The target was the ribonuclease P protein component from Candidatus Yanofskybacteria.

Target sequence: MALPVSHRLQKELDFKNTLKTGRTVRGDFLFLKFLPKTGISRFGISVTMKVSKKATVRNRIRRILSEIIRINVLPKVGGYDTVVVVIRNGLQDIGRMEQDLVRAFQQAGII

Starting binder sequence: SSNVILILIVPAYIELLVHMPRPEKEEEDLQILRELLEGVVRPEDVIEDIKFAESLEPKSEEQKRVKEKIIEIAKERLKKLQ

Modelled complex:
């Protein structure tokens, strides 16, 4: 269900480097920051408090996006660190949020 | 930890707005910036956001106009913190 630990971008420094120096692709609910790297791809998901002040809602969005990445992105990708920054609540239309994320990865050339 | 991530997200979003403006959704996009900045509580962090925005080089009149609006918004936030 969740991303394997080896594909998670968890260290603060790695998040910071990706956000500061990564290339950008824009979606409706989110944007991507991404950097090429050697080795396997890793992913981080940041859901801003602007989306919801409720941690349970933010965690639900993280889980949904993690699953979308695991199913649709991970099998097709190598060599990128990516941070997904969520700026709008997509829970009212999960299908649109999923399409938005997948299209953003396609536009980045990651898949 | 959470405030560190927001400090990094604001300049990333500023760069997005300047380089990929959406004229038909400009006010919506700028309002998101205002809301993100409300989470930035240290004046020195807002000062760094202003400096970063000023360093961006617009390639069109539209990008220049959006850059100017972003700087105005960030300066307004800075005034509220001082």
């Amino acid at each position: 269900m969740a991303l394997p630990v080896s594909h998670r971008l968890q260290k603060e420094l790695d998040f910071k480097n990706t956000l500061k120096t990564g290339r950008t692709v824009r979606g409706d609910f989110l944007f991507l920051k991404f950097l090429p790297k050697t080795g396997i791809s890793r992913f981080g998901i940041s859901v801003t408090m602007k989306v919801s002040k409720k941690a349970t809602v933010r965690n639900r969005i993280r889980r949904i996006l993690s699953e979308i990445i695991r199913i649709n992105v991970l099998p097709k990708v190598g060599g990128y660190d990516t941070v997904v920054v969520v700026i709008r609540n997509g829970l009212q239309d999960i299908g649109r949020m999923e399409q938005d994320l997948v299209r953003a990865f396609q536009q980045a050339g990651i898949i | 930890s959470s405030n560190v991530i927001l400090i990094l997200i604001v300049p990333a979003y500023i760069e997005l707005l300047v380089h990929m403006p959406r004229p038909e959704k400009e006010e919506e996009d700028l309002q998101i910036l205002r809301e993100l900045l409300e989470g930035v509580v240290r004046p020195e962090d807002v000062i760094e956001d202003i400096k970063f925005a000023e360093s961006l080089e617009p390639k069109s009149e539209e990008q220049k106009r959006v850059k100017e609006k972003i700087i105005e918004i960030a300066k307004e936030r800075l005034k509220k913190l001082q």

All structures and outcomes described here were computed predictions of the interface, not laboratory measurements.

## Variant 1: I32V/L36H

The predicted effect of I32V/L36H was negative, and the starting design was kept. In the binder's second helix, Ile32 had rested against target Lys50, whereas the shorter valine only grazed target Ile87 and Arg88. His36 kept the leucine's contact with target Thr48, hydrogen-bonded to it and reached Lys50. These gains apparently did not offset the losses, which included the binder's backbone hydrogen bond to target Arg26.

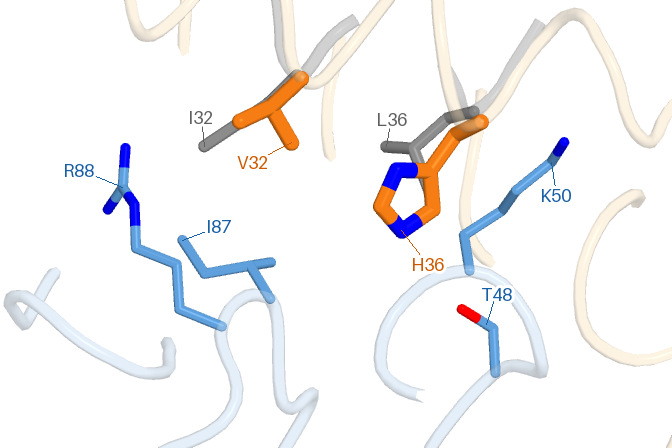
L36H and I32V near target Thr48, Lys50, Ile87 and Arg88, with old side chains gray, new ones orange and target residues blue. Throughout, dashed lines are the polar contacts of just the one model drawn; the text counts only contacts that most of the models share.

## Variant 2: M20Q/V41K

M20Q/V41K was predicted to strengthen binding and became the best design so far. Binder Gln20, in a loop, kept the methionine's backbone hydrogen bond to target Arg26, while position 41 made no persistent contact before or after. Binder Ile32 additionally met target Ile87. Glutamine may have suited the polar surroundings, but neither substitution could be credited alone.

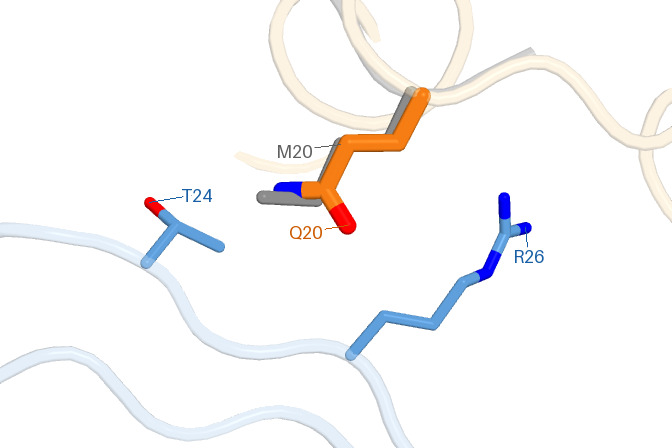
M20Q beside target Thr24 and Arg26.

## Variant 3: L17F/R22E

Predicted binding was greatly reduced by L17F/R22E, which was discarded. Glu22 replaced the binder arginine's like-charge pairing with a salt bridge to target Arg26, a seemingly favorable exchange. However, binder Gln20 lost its hydrogen bond to Arg26, and Phe17 lacked even the leucine's faint contact there.

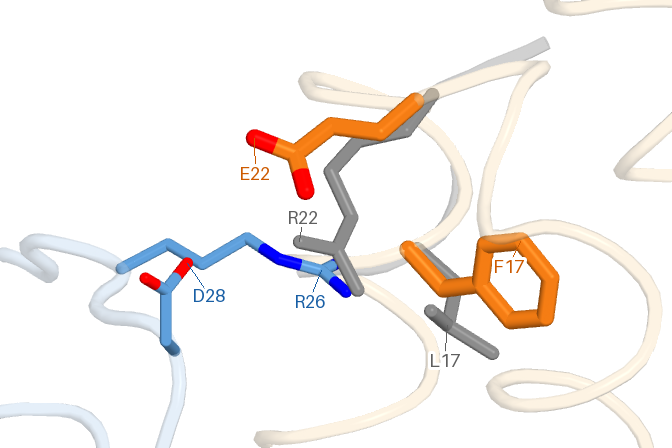
R22E and L17F with target Arg26 and Asp28.

## Variant 4: A12W/I32W

A12W/I32W was predicted to diminish binding sharply and was dropped. Binder Ala12 had sat against target Phe31, and Ile32 against target Lys50, Ile87 and Arg88. With both tryptophans the binder could not be placed reliably, suggesting that at least one was too bulky for its site.

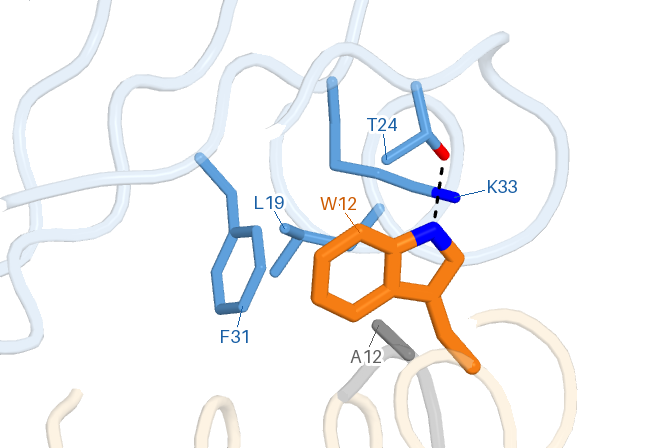
A12W among target Leu19, Thr24, Phe31 and Lys33.

## Variant 5: G39F

G39F was predicted to boost binding and was carried forward. Gly39, in the binder's second helix, had made no lasting contact, but the phenylalanine lay against target Met49, Lys50 and Lys53. Methionine and the hydrocarbon stems of lysines offer nonpolar surface, and covering it probably explained the gain. Binder Gln20 also gained a hydrogen bond to the backbone of target Thr24.

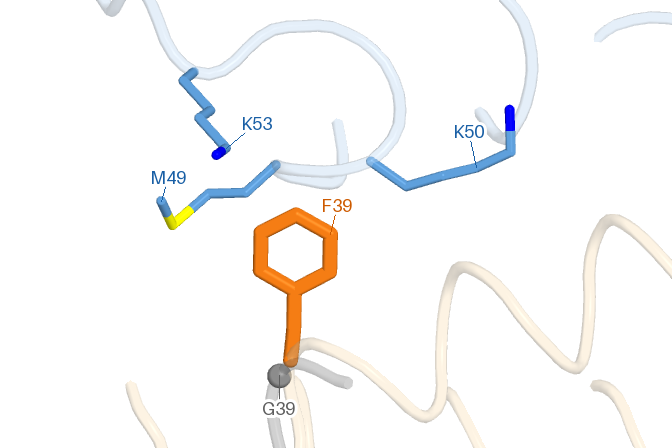
G39F with target Met49, Lys50 and Lys53.

## Variant 6: S1D/L8N

With S1D/L8N, predicted binding was improved, giving a new best design so far. In the binder's N-terminal loop, Ser1 had brushed target Ser46, and Leu8 had touched target Lys16 and Leu19. Neither replacement held a contact, but the binder shifted and its Ile7 met target Phe15. Added negative charge may have complemented this basic target, although the contacts did not clearly explain the gain.

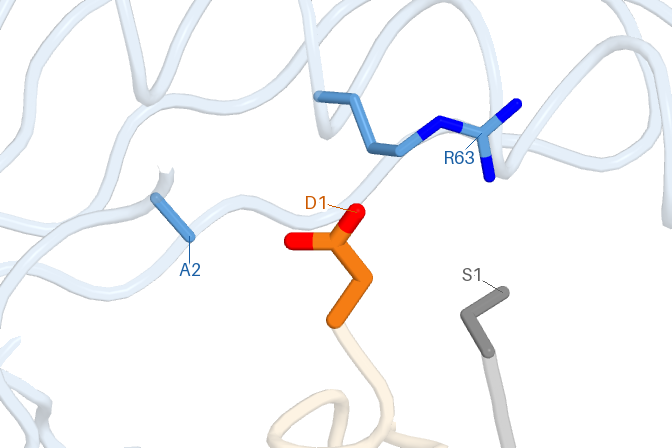
S1D with target Ala2 and Arg63, the old binder superimposed on the new pose.

## Variant 7: E15Q/L17Y

E15Q/L17Y had a strongly negative predicted effect and was rejected. In the binder's first helix, Gln15 formed only a hydrogen bond to target Lys33, where glutamate had made a salt bridge. Tyr17, like leucine, just skimmed target Arg26. The binder moved, losing contacts with target Phe15 and the Thr24 backbone, plausibly in part because the charge pair was gone.

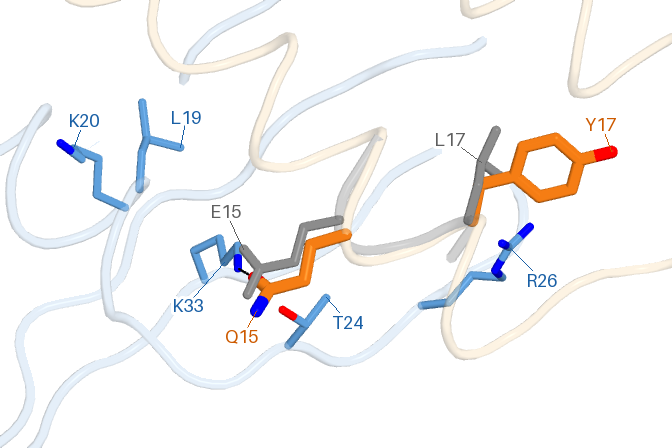
E15Q and L17Y with target Leu19, Lys20, Thr24, Arg26 and Lys33.

## Variant 8: L6Q/E68K

L6Q/E68K left predicted binding essentially unchanged and was not adopted. Binder positions 6, in the N-terminal loop, and 68, in the fourth helix, had no stable target contact with either set of side chains, which probably explained the tolerance.

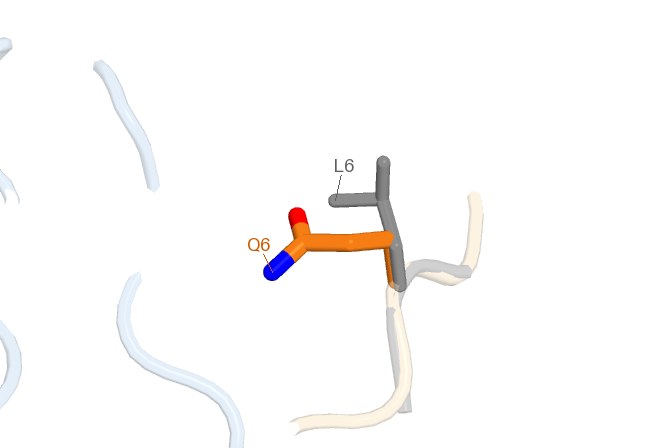
L6Q, with no target residue close enough to draw.

## Variant 9: P43K

The predicted effect of P43K was about neutral, so Pro43 stayed. Neither proline nor lysine engaged the target from this position in the binder's third helix.

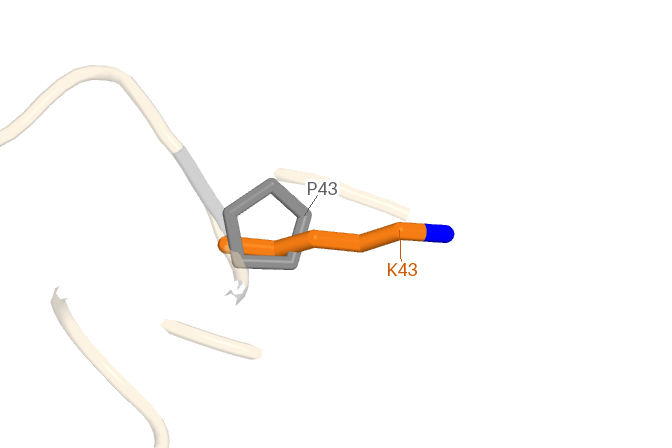
P43K, with no target residue nearby.

## Variant 10: Q20I/E35L

Q20I/E35L was predicted to weaken binding greatly and was set aside. Binder Ile20 touched target Thr24 but lacked glutamine's hydrogen bond to its backbone. Leu35 still contacted target Lys50 without glutamate's salt bridge, and binder Ile32 and Leu36 lost touch with that lysine. Nonpolar contact seemed a poor replacement for one or both polar interactions.

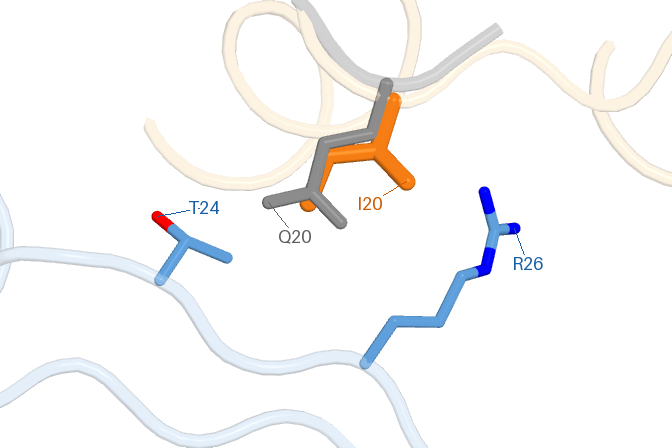
Q20I near target Thr24 and Arg26.

## Variant 11: V4I/Q20F

For V4I/Q20F, predicted binding was much reduced, and neither substitution was kept. Binder Ile4 lost the valine's marginal contact with target Ile45. Phe20 leaned on target Thr24 and made a backbone hydrogen bond to target Arg26, but the hydrogen bond to Thr24 disappeared, as did binder Leu16's contact there. The ring may have crowded a site better suited to a slender amide.

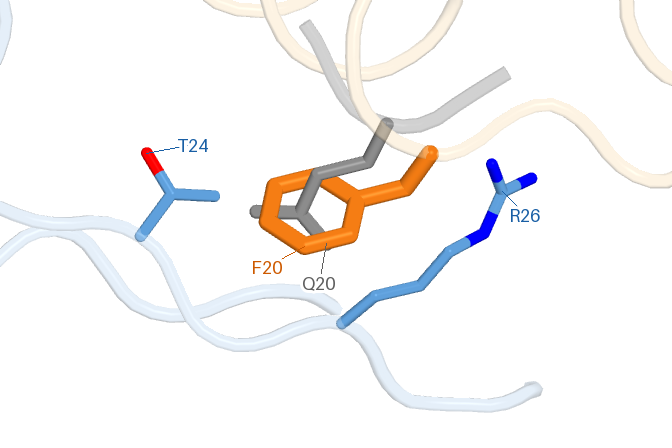
Q20F next to target Thr24 and Arg26.

## Variant 12: R22W/F39L

R22W/F39L was predicted to diminish binding substantially and was not retained. Binder Trp22 stayed against target Arg26 without the like-charge pairing. Leu39 reached target Met49 but no longer Lys50 or Lys53, and binder Leu36 also left Lys50. Poorer coverage of this patch may have contributed, though the two substitutions could not be separated.

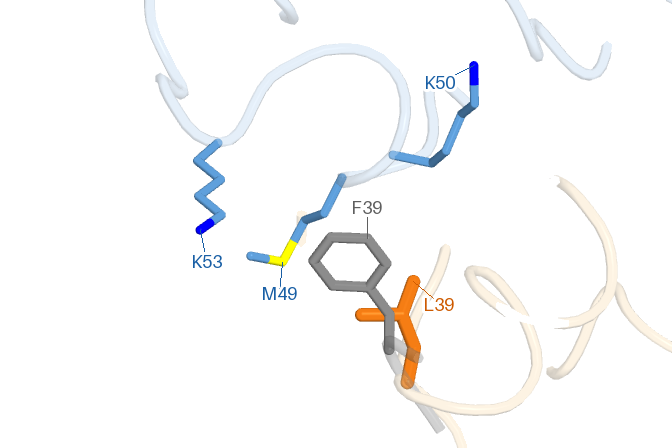
F39L facing target Met49, Lys50 and Lys53.

## Variant 13: K67R

Predicted binding was practically unchanged by K67R, and the best design so far stood. The substitution preserved the charge at a position in the binder's fourth helix where neither residue consistently reached the target.

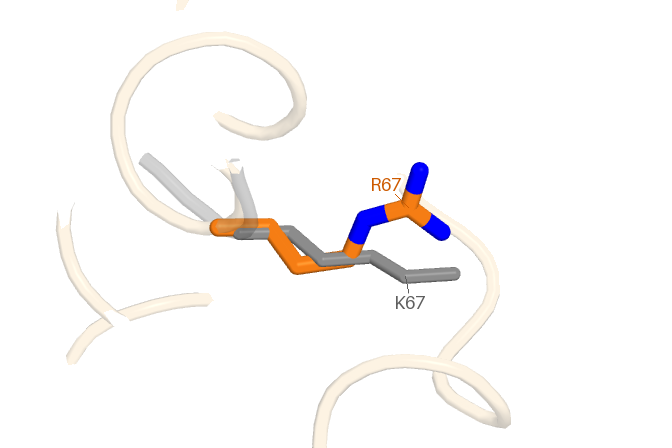
K67R, with no target residue within drawing distance.

## Variant 14: D29I/F39Y

The predicted effect of D29I/F39Y was strongly negative, and the pair was dropped. Binder Ile29 could not form the aspartate's salt bridge to target Arg26 and made no lasting contact. Tyr39, despite differing from phenylalanine by only a hydroxyl, contacted target Met49 but neither Lys50 nor Lys53. Either loss could have been responsible.

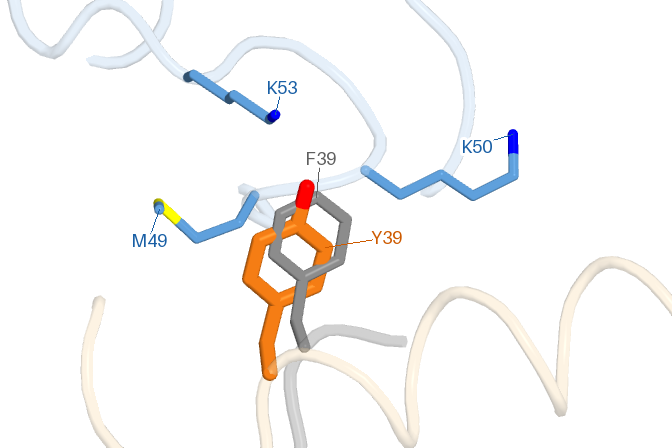
F39Y beside target Met49, Lys50 and Lys53.

## Variant 15: R22T

R22T was predicted to weaken binding markedly, so Arg22 remained. The binder's long arginine had lain along target Arg26, which threonine scarcely reached. The binder shifted, its Ile7 leaving target Phe15 and its Leu36 leaving target Lys50. Despite the like charges, arginine may have helped position this loop: all three variants replacing it fared poorly, and in each, binder Lys25 formed a salt bridge with target Asp28.

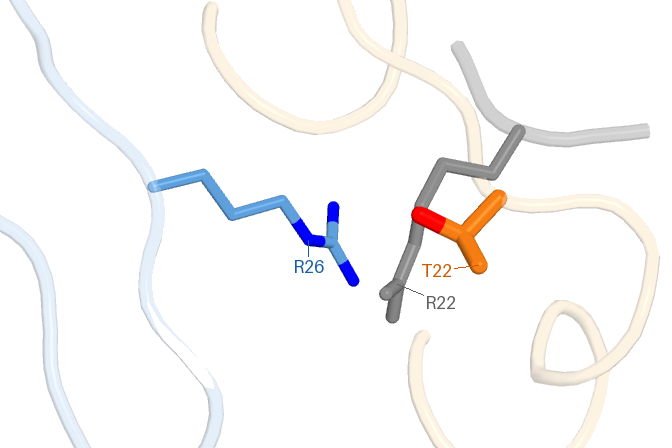
R22T near target Arg26.

## Variant 16: E15K

E15K was predicted to diminish binding and was rejected. The binder's salt bridge to target Lys33 vanished, and the new lysine only brushed target Lys20 and Lys33. A positive side chain was presumably ill matched to these basic neighbors.

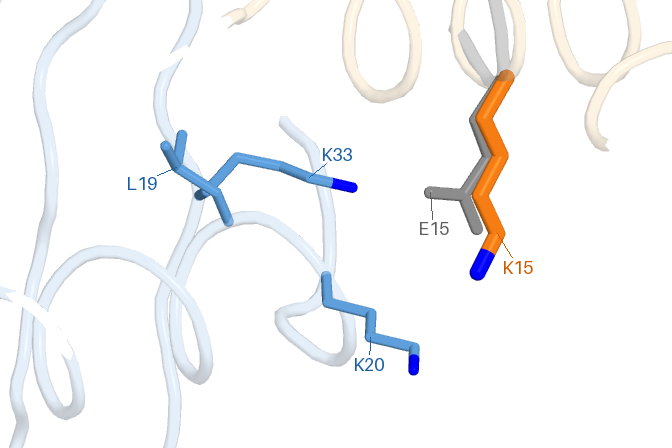
E15K with target Leu19, Lys20 and Lys33.

## Variant 17: E15P/L36V

E15P/L36V greatly reduced predicted binding and was discarded. Binder Pro15 abolished the salt bridge to target Lys33 and may also have strained the first helix. The shorter Val36 kept the leucine's contact with target Lys50 but fell short of Thr48.

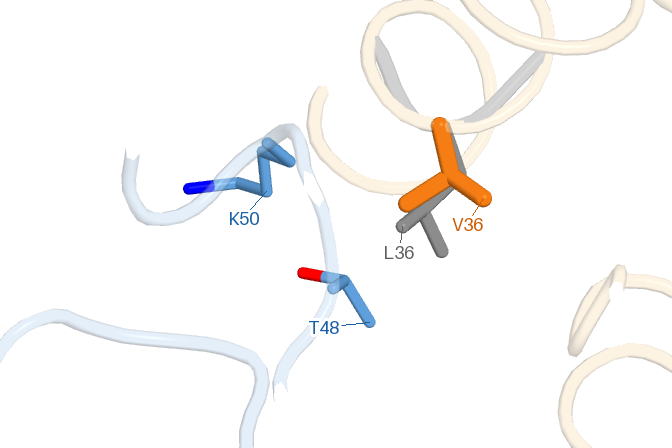
L36V beside target Thr48 and Lys50.

## Variant 18: E15W

E15W was predicted to weaken binding severely and was not kept. The binder's tryptophan rested on target Thr24 instead of pairing with Lys33. Every variant that removed Glu15 lost this salt bridge and fared worse, suggesting that the negative charge mattered more than added bulk.

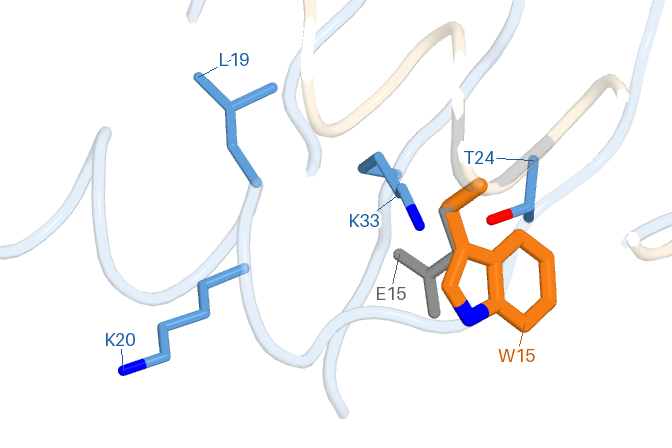
E15W among target Leu19, Lys20, Thr24 and Lys33.

## The best design and what the target favored

The best design overall was variant 6, which combined S1D/L8N/M20Q/G39F/V41K. Its predicted binding was greatly improved over the start, and its interface was modelled with confidence.

Final binder sequence: DSNVILINIVPAYIELLVHQPRPEKEEEDLQILRELLEFVKRPEDVIEDIKFAESLEPKSEEQKRVKEKIIEIAKERLKKLQ

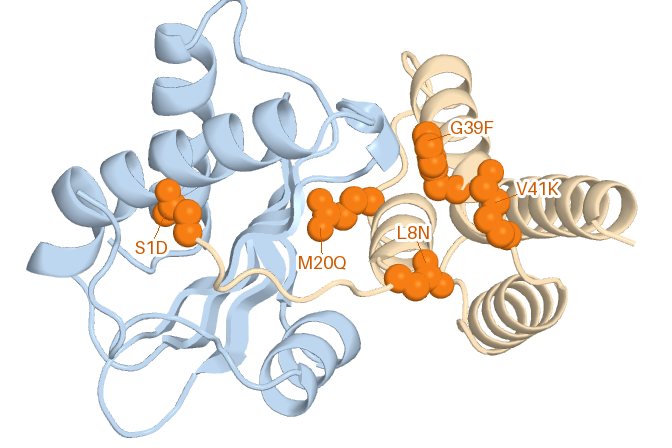
The final complex, with the target pale blue, the binder pale orange and side chains that differ from the start as orange spheres.

The predictions favored acidic binder residues opposite the target's basic ones: Glu15 with Lys33, Asp29 with Arg26, Glu35 with Lys50 and Glu28 with Arg88. Evidence was strongest for Glu15; Asp29 and Glu35 were changed only alongside other positions, and Glu28 was untested. The binder's loop did best with polar Gln20 at the target Thr24 backbone and with Arg22, despite its charge, against target Arg26.

Nonpolar contacts completed the interface. Phenylalanine was favored at binder position 39, covering target Met49, Lys50 and Lys53, with Ile32 and Leu36 adjoining Lys50. Binder Ala12, Tyr13 and Leu16 surrounded target Phe31, Ile9 met target Thr48 and Val85, and Ile7 met target Phe15, although of these only Ala12 was varied.

The predictions argued against replacing Glu15 or Arg22. Less conclusively, because the substitutions came in pairs, they disfavored removing the acids at 29 and 35, isoleucine or phenylalanine at 20, tryptophans at 12 and 32, shorter side chains at 32 and 36, and leucine or tyrosine at 39. The substitutions tried at 6, 43, 67 and 68, which lacked target contacts, made little predicted difference.